# Fitting a nanobody to a biotin carboxyl carrier protein

How do you grip a surface made largely of proline, methionine and valine? Those side chains offer greasy contact but little hydrogen bonding, so a binder must match their shape and find most of its polar partners in the backbone. That is the problem posed by this site on the biotin carboxyl carrier protein subunit of Enterococcus acetyl-CoA carboxylase.

Target sequence: MKNYEVTVDGQLYQVILKELTEEAAQNITKKSAVEKTNRMTHMTESAENMPIPAPMAGTILSICVRVGDSVKKGDTLCILEAMKMETPVVSPKDSTIFSINVSENQNVESNQLLMMM

Starting nanobody: QVQLQESGGGSVQAGGSLTLSCAASGYIYAFSITGWFRQAPGKENEGVAAIWNNGDYATYADSVKGRFTISRDNAKDTVYLRMNSLKPEDTAIYYCASLQYDYRSGKWEKYWGQGTQVTVSS

The predicted pose of the binder on its target:
């Protein structure tokens, strides 16, 4: 039996992961994160948003998503050319693209922000 | 924190094969890229291949496509580079590198191996 607690100041979510991770904050508990966002929770964007920085210095060859797109874990967000290789930068989780902070053909440094999700 | 240990380098005749291994210890991040780059004498570093740990996403330099295969054994925390049809031009020091995404800082942390020599003679 595994207990995971996701605590956001003022908002408490508890996830219990046993054999049934589906019982954790899934369909039946999806209520809090989505329904609450239509309220005045201005800090949610910084507390829940995940930066996607460049893993290495290089050039953005293409951007494969747009603001507002839904992506799944593993989906390609953009293609970065570095060290003579084209490297897809993939999504670490299921999410929605909040912002895109770079343009195609832009040079980027290691850890430069590419997008927020 | 993360330490990388390379092995499998050596000398081989042209057309031969070698497999490099990069074993990681202290590997705690769920989102990472591990790959190989090489430096030949008098040349700049170039990427060889890389693989994401959260899927079967692998990428290769054009110079090695079709000859090299990168793979990952998550149970052993080890990344392999199988090098077939080796050419004298593949002679270089091969370095393993791992990029680990730290969810707390929102940044990538980079870790290096010490390098292993691969020599291909005609």
């Amino acid at each position: 039996m595994k207990n995971y607690e996701v605590t956001v100041d003022g908002q408490l979510y508890q996830v219990i992961l046993k054999e049934l991770t589906e019982e954790a904050a899934q369909n039946i508990t999806k209520k809090s994160a989505v329904e609450k966002t239509n309220r005045m929770t201005h800090m949610t964007e910084s507390a829940e948003n995940m930066p996607i920085p460049a893993p290495m210095a290089g050039t953005i060859l293409s951007i494969c998503v747009r603001v507002g797109d839904s992506v799944k874990k593993g989906d390609t967000l953009c293609i970065l050319e570095a060290m003579k290789m084209e490297t897809p930068v993939v999504s670490p989780k299921d999410s929605t693209i909040f912002s895109i902070n770079v343009s195609e053909n832009q040079n980027v440094e290691s850890n430069q922000l590419l997008m927020m999700m | 924190q993360v330490q990388l240990q390379e092995s499998g380098g050596g000398s081989v005749q042209a057309g031969g094969s070698l497999t490099l291994s990069c074993a990681a210890s202290g590997y705690i991040y769920a989102f990472s890229i591990t790959g190989w780059f090489r430096q030949a004498p008098g040349k700049e570093n170039e990427g060889v291949a890389a693989i994401w740990n959260n899927g079967d996403y692998a990428t290769y330099a054009d110079s090695v496509k079709g000859r090299f295969t990168i793979s990952r054994d998550n149970a052993k925390d080890t990344v392999y580079l199988r090098m077939n049809s080796l050419k004298p031009e593949d002679t270089a020091i091969y370095y393993c590198a791992s990029l680990q995404y730290d969810y707390r800082s929102g940044k990538w942390e980079k870790y290096w191996g010490q390098g292993t020599q691969v020599t291909v003679s005609s």

Every structure and binding change here is a computer model's assessment of a predicted interface, with nothing measured. Numbering runs sequentially along each chain, without an antibody scheme. All substitutions are in the nanobody, and each round is compared with the parent sequence, the best design up to that point.

Round 1. Problem: Does F31I/W52Y/Y57T/T59Y favour or disfavour predicted binding? Solution: It strongly disfavours it. In the parent sequence, F31 in CDR1 rests on target V90 and P92. In CDR2, W52 covers target P88, V89 and V90, and W52, Y57 and T59 each hydrogen-bond to the target backbone. The variant has no reliable modelled pose, perhaps because so many supports change at once, and no single substitution can be blamed.

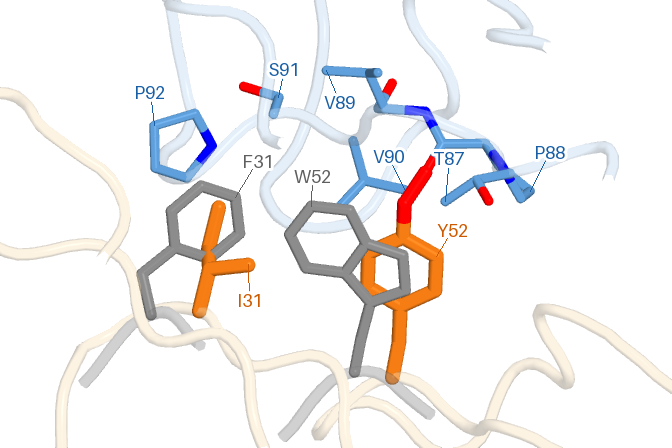
W52Y and F31I near target P88, V89, V90 and P92, with old side chains gray, new ones orange and target residues blue. Only one of the repeated predictions is pictured each time, with dashes for its possible hydrogen bonds; the text follows the consensus of the predictions, so the two can differ.

Round 2. Problem: Does Y57V/Y101T/Y103R/G106E raise predicted binding? Solution: It doesn't; it lowers it. V57 gives up a hydrogen bond to target G74 but touches P88 and V90, while E106 reaches target P51. In CDR3, Y101 had covered target M50 and P53 and bonded to the P51 backbone, and Y103 had leaned on M50. Their polar replacements hold no lasting contact, a plausible source of the decline.

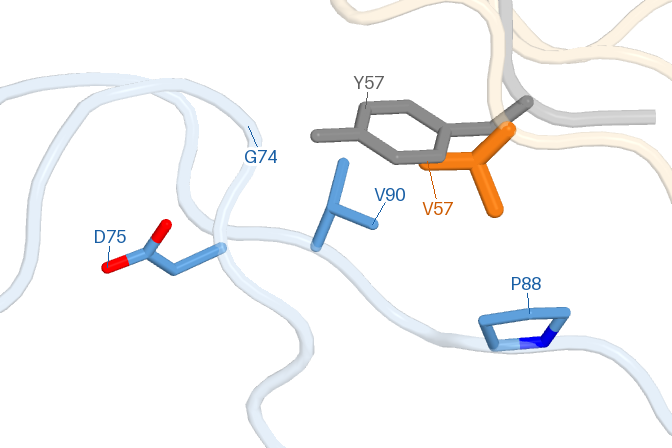
Y57V beside target G74, P88 and V90.

Round 3. Problem: Is Y57L predicted to be affinity-enhancing, affinity-reducing or affinity-neutral? Solution: Affinity-enhancing, by a wide margin. Leucine trades tyrosine's G74 backbone bond and V90 contact on the target for a seat on P88. Binder T59 now touches that proline too, and binder N54 bonds to the target S91 backbone, although I33 leaves target P55. The smaller, nonpolar side chain probably lets CDR2 settle more comfortably. Y57L enters the parent sequence.

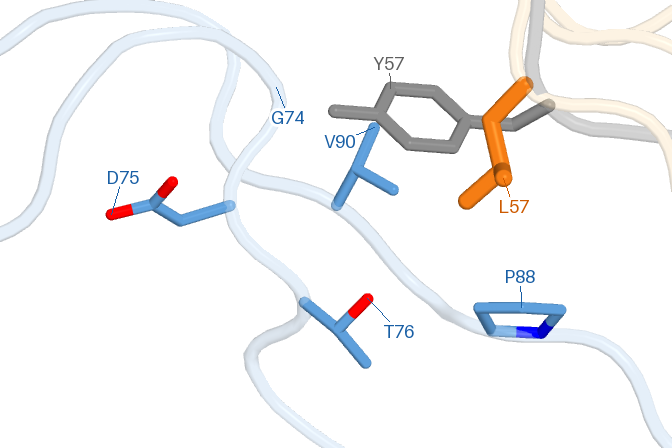
Y57L with target G74, T76, P88 and V90.

Round 4. Problem: Is predicted binding enhanced by Y103F? Solution: No, diminished. Y103 has no persistent target contact in this parent sequence, whereas phenylalanine, which lacks only the hydroxyl, lies against target M50. The contacts do not explain the loss, so Y103 stays.

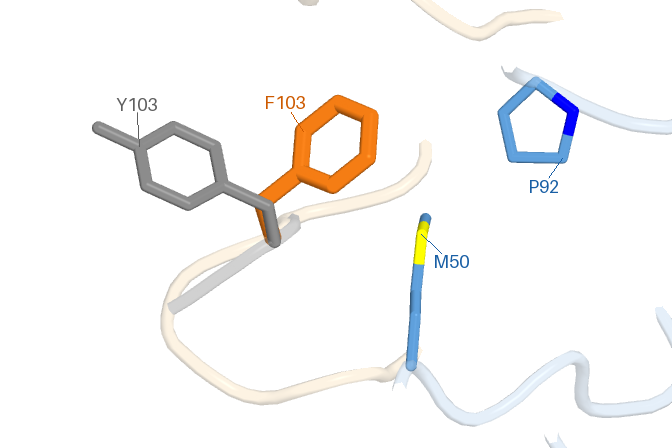
Y103F near target M50 and P92.

Round 5. Problem: Is predicted binding worse or better with N54F? Solution: Worse. This CDR2 position exchanges its bond to the target S91 backbone for packing against K73 and V90. Elsewhere, W52 loses its packing on target P88, T59 on target T87 and W108 on target N111. The bulky ring may be making its own contacts at the expense of the wider fit.

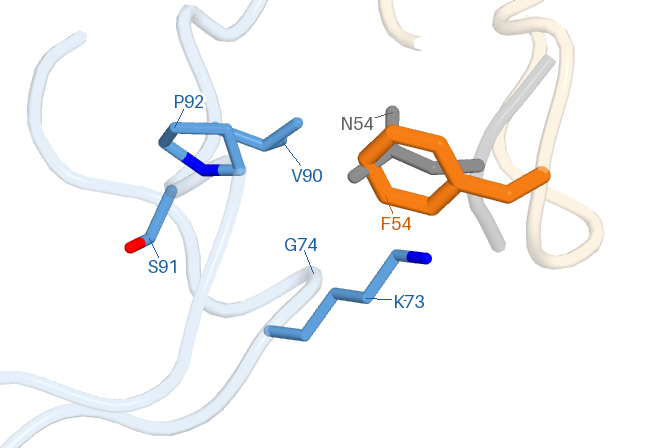
N54F by target K73, V90 and S91, with the old binder laid onto the new pose.

Round 6. Problem: Does I33L/L99F/K107R favour or disfavour predicted binding? Solution: It favours it. In CDR3, L99 touched only target P55, while F99 spans P55 and M56. L33 grazes target M56 as well as T87, and R107 keeps lysine's contact with target N111. A flat ring suits a proline and methionine patch, making F99 a likely contributor, though it is not tested alone. All three are carried forward.

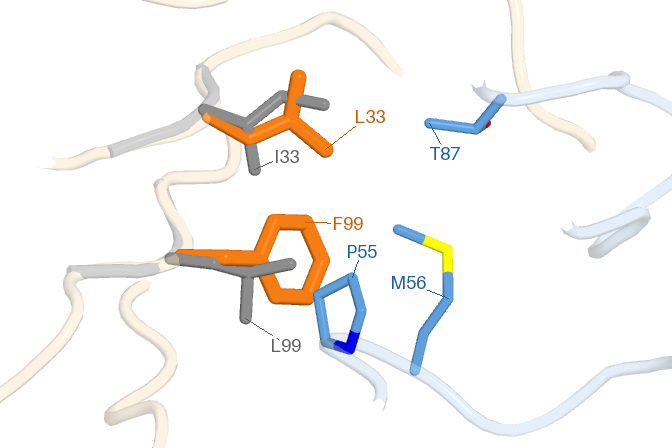
L99F and I33L near target P55, M56 and T87, with the old binder laid onto the new pose.

Round 7. Problem: Does N54V raise predicted binding? Solution: It doesn't; binding is about flat. Valine cannot make asparagine's bond to the target S91 backbone, but it nestles against K73 and P92. Compact packing seems to repay the lost bond, and the parent sequence keeps N54.

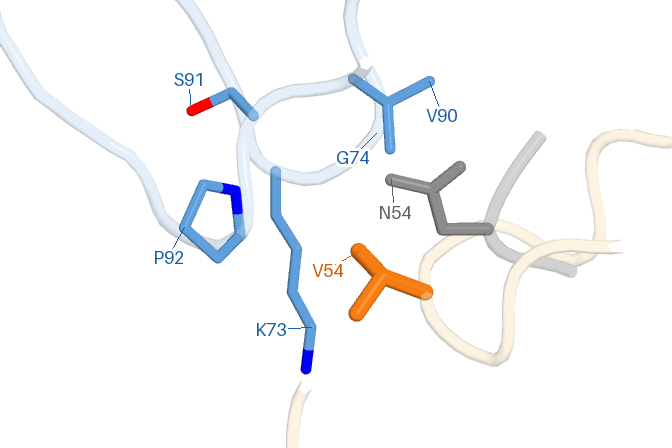
N54V among target K73, S91 and P92.

Round 8. Problem: Is F99R/Y101R/G106S predicted to be affinity-enhancing, affinity-reducing or affinity-neutral? Solution: Sharply affinity-reducing. F99 had covered target P55 and M56, Y101 had covered target M50 and P53, and G106 had only brushed the surface. No trustworthy pose emerges for the variant. Two arginines would be costly to bury here, since this nonpolar patch offers no opposite charge.

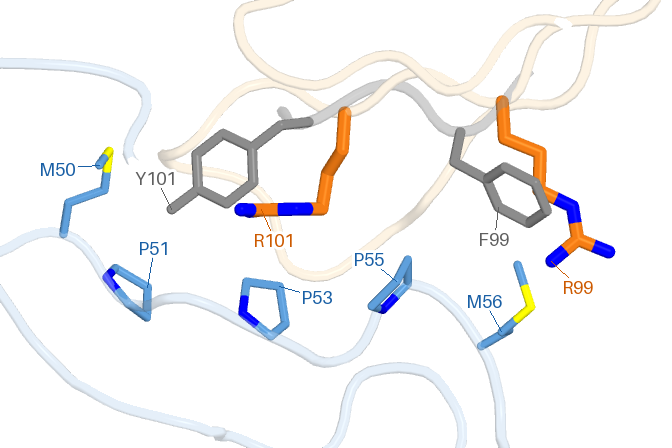
F99R and Y101R with target M50, P53, P55 and M56.

Round 9. Problem: Is predicted binding enhanced by N54Y/F99V/W108F? Solution: No, diminished. Y54 swaps the target S91 bond for contact with K73 and G74. V99 scarcely reaches target P55, although L33 moves against it, and T59 leaves target M85. In CDR3, F108 still sits on target P53 and P55 but lacks the ring NH that tryptophan can offer the P53 backbone. Any of these changes could contribute.

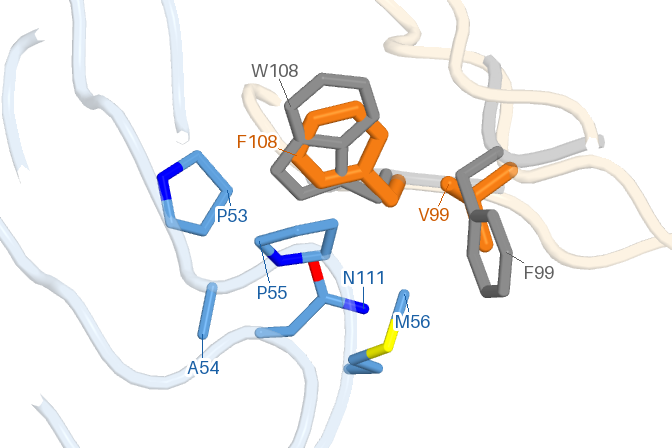
W108F and F99V near target P53, P55, M56 and N111.

Round 10. Problem: Is predicted binding worse or better with L33I/F99L/R104S? Solution: Worse. Restoring I33 and L99 removes both positions' contact with target M56, while position 104 makes no lasting target contact either way. The pose moves, and W108 stops packing against target N111. This supports the value of covering M56, though R104S cannot be ruled out as a cause.

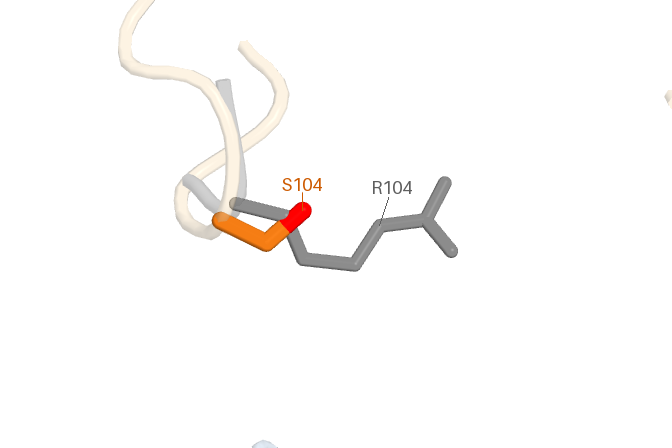
R104S, with the old binder laid onto the new pose and no target residue close enough to draw.

Round 11. Problem: Does F31G/Y103L/G106T favour or disfavour predicted binding? Solution: It disfavours it heavily. Glycine removes the ring that lay on target V90 and P92. L103 keeps the target M50 contact that Y103 makes in this parent sequence, and T106 meets target P51. Despite small gains elsewhere, N54 loses its bond to target S91 and F99 slips off target P55. The gap at position 31 is a likely culprit.

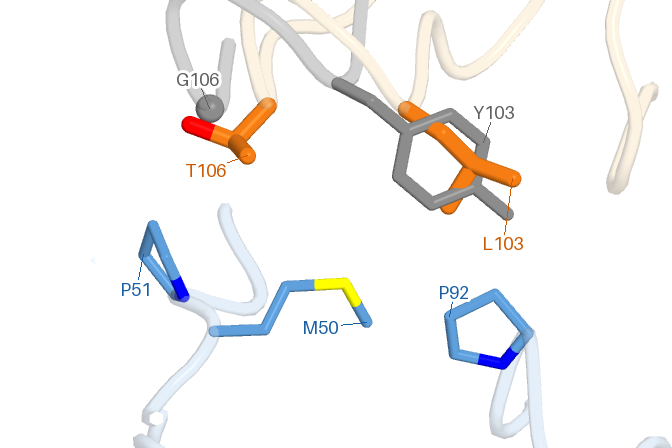
G106T and Y103L beside target M50, P51 and P92.

Round 12. Problem: Does L33N/Y101F/Y103D/G106L raise predicted binding? Solution: It doesn't; it lowers it greatly. F101 keeps its ring on target M50 and P53 but, without a hydroxyl, loses the P51 backbone bond. Polar N33 and D103 lose their hold on the target, while L106 touches P51. The nanobody repositions, and W52 gives up its bond to target P88 and its packing on V89 and V90. New contacts with target T87 and G74 apparently cannot compensate.

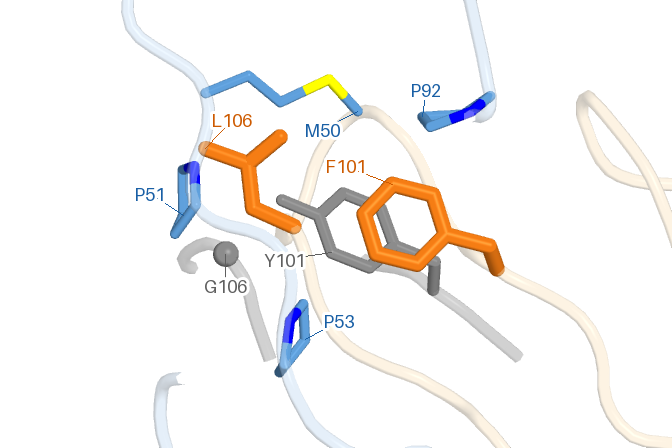
Y101F and G106L near target M50, P51 and P53.

Round 13. Problem: Is F99H/Y101W/Y103F/W108S predicted to be affinity-enhancing, affinity-reducing or affinity-neutral? Solution: Strongly affinity-reducing. These CDR3 rings had covered the target from M50 to M56, with W108 also bonding to P53 and N111. The model cannot place the variant with any certainty. Serine strips away a broad surface and histidine adds polarity, but their effects cannot be separated from those of the other substitutions.

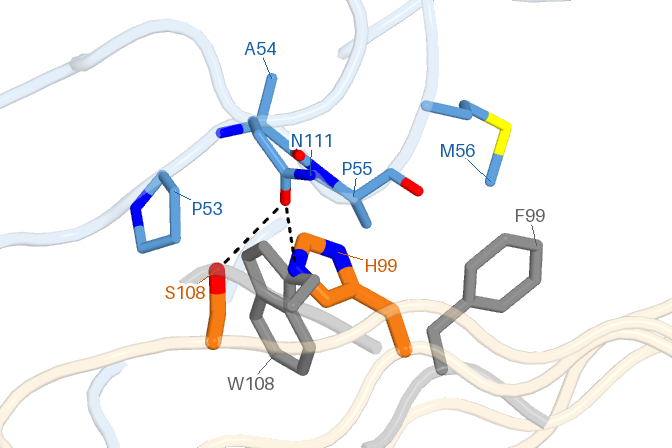
F99H and W108S with target P53, P55, M56 and N111.

Round 14. Problem: Is predicted binding enhanced by F31M/L33N/Y101M/W108F? Solution: No, greatly diminished. M31 and N33 find no stable partner, M101 retains only target P53, and F108 lacks tryptophan's bond to that residue. Binder F37 gains target M56 and binder K110 bonds to target S110, but W52 again loses its P88 bond and leaves V89 and V90. Flexible methionines seem poor stand-ins for rings, although L33N, shared with round 12, may also be responsible.

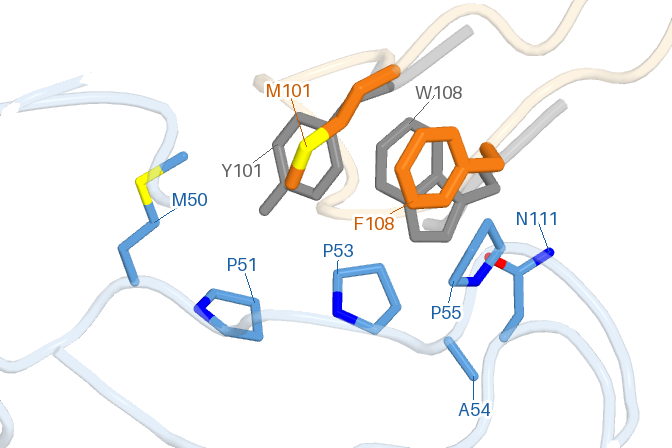
W108F and Y101M near target M50, P51, P53 and P55.

Round 15. Problem: Is predicted binding worse or better with L33T/F99W/Y101R/Y103Q? Solution: Much worse. The residues facing target M50, P53, P55 and M56 become larger or more polar, and no dependable pose results. As in round 8, arginine replaces Y101, which hints at a mismatch with this greasy patch. F99W cannot be judged separately.

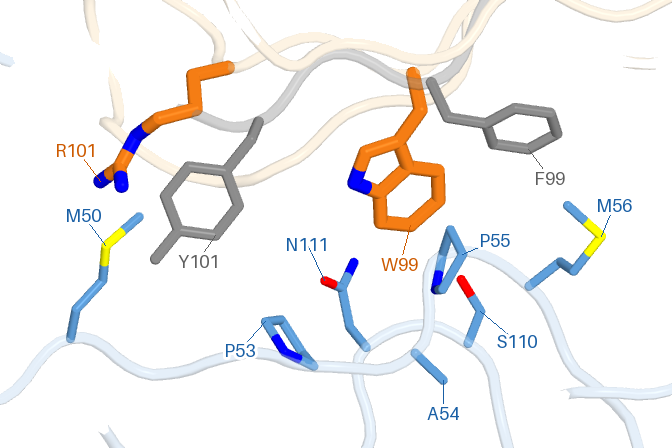
F99W and Y101R near target M50, P53, P55 and M56, with the variant laid onto the earlier design's pose.

Round 16. Problem: Does F31Y/N54V/Q100N/K110D favour or disfavour predicted binding? Solution: It favours it. Where F31 simply lay on target V90 and P92, Y31 touches M50 and P92 and hydrogen-bonds to the V90 backbone. V54 trades the target S91 bond for packing on K73 and V90, and W108 adds target A54. Binder positions 100 and 110 have no steady contact before or after. Since N54V alone was neutral, the new hydroxyl is an attractive but unproven explanation. All four join the parent sequence.

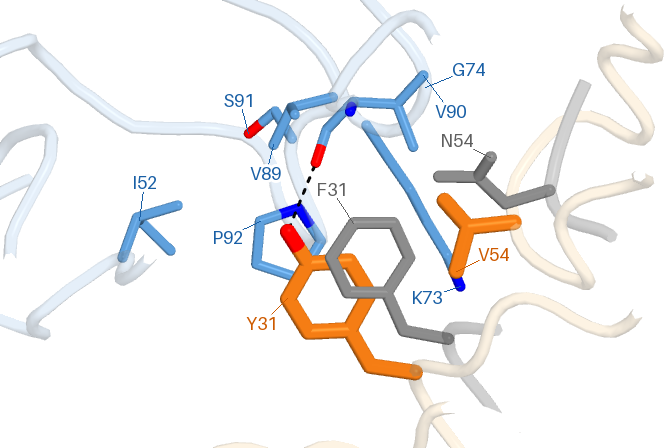
F31Y and N54V beside target K73, V90, S91 and P92.

Round 17. Problem: Does V54I/F99L/Y101I/R104Q raise predicted binding? Solution: It doesn't; it lowers it. I54 keeps target K73 and exchanges V90 for P92, while position 104 stays out of contact. L99 loses target M56, I101 loses target M50 and the P51 bond, and Y31 also leaves M50. Uncovering both methionines probably matters, suggesting that hydrophobicity needs the right reach and shape.

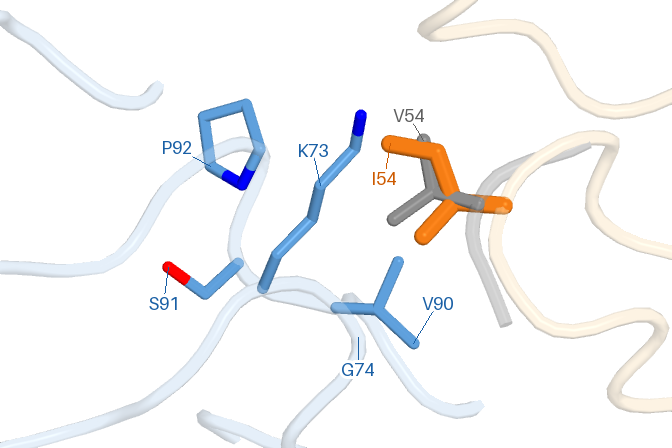
V54I near target K73, V90 and P92.

Round 18. Problem: Is T59N predicted to be affinity-enhancing, affinity-reducing or affinity-neutral? Solution: Roughly affinity-neutral. Asparagine preserves threonine's bond to the target E86 backbone and its contact with P88, dropping only M85. Either small polar side chain seems able to do this job, and T59 stays.

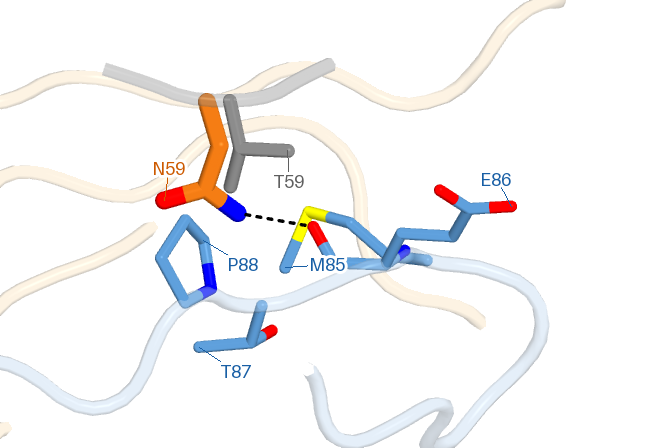
T59N alongside target M85, E86 and P88.

The best design overall comes from round 16. It carries F31Y/I33L/N54V/Y57L/L99F/Q100N/K107R/K110D and is predicted to bind far better than the starting nanobody, through a confidently modelled interface.

Final nanobody: QVQLQESGGGSVQAGGSLTLSCAASGYIYAYSLTGWFRQAPGKENEGVAAIWNVGDLATYADSVKGRFTISRDNAKDTVYLRMNSLKPEDTAIYYCASFNYDYRSGRWEDYWGQGTQVTVSS

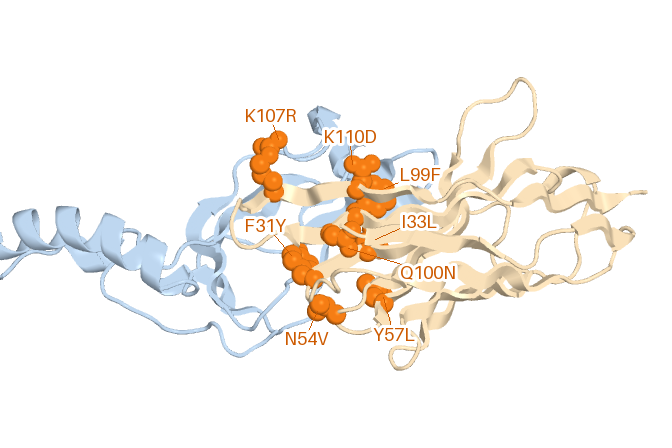
The final complex, with the target pale blue, the binder pale orange and side chains that differ from the start as orange spheres.

So what does this target want? The predictions favour aromatic rings over its prolines and methionines, ideally with a hydrogen bond to nearby backbone. In CDR3, that means F99 on target P55 and M56, Y101 on M50 and P53 with a bond to P51, and W108 across P53 to P55 with bonds to P53 and N111. Y103 and R107 flank them at target M50 and N111. In CDR1, Y31 covers target P92 and bonds to V90. Much of this evidence comes from combined substitutions, so individual contributions remain uncertain.

Along the target strand from M85 to V90, the predictions favour W52 surrounded by smaller side chains. Leucine at 57 gives the clearest single modelled gain, position 54 accepts asparagine or valine, and position 59 accepts threonine or asparagine for the bond to target E86. Framework residues F37 and G47 complete the interface at target M83.

The predictions argue against bulky rings at binder position 54, polar residues at 33, charges at 99, 101 or 103, and shrinking the rings at 31, 99, 101 or 108. They also warn against chasing an extra contact for its own sake, since both N54F and Y103F gain packing at their own position and still lower predicted binding.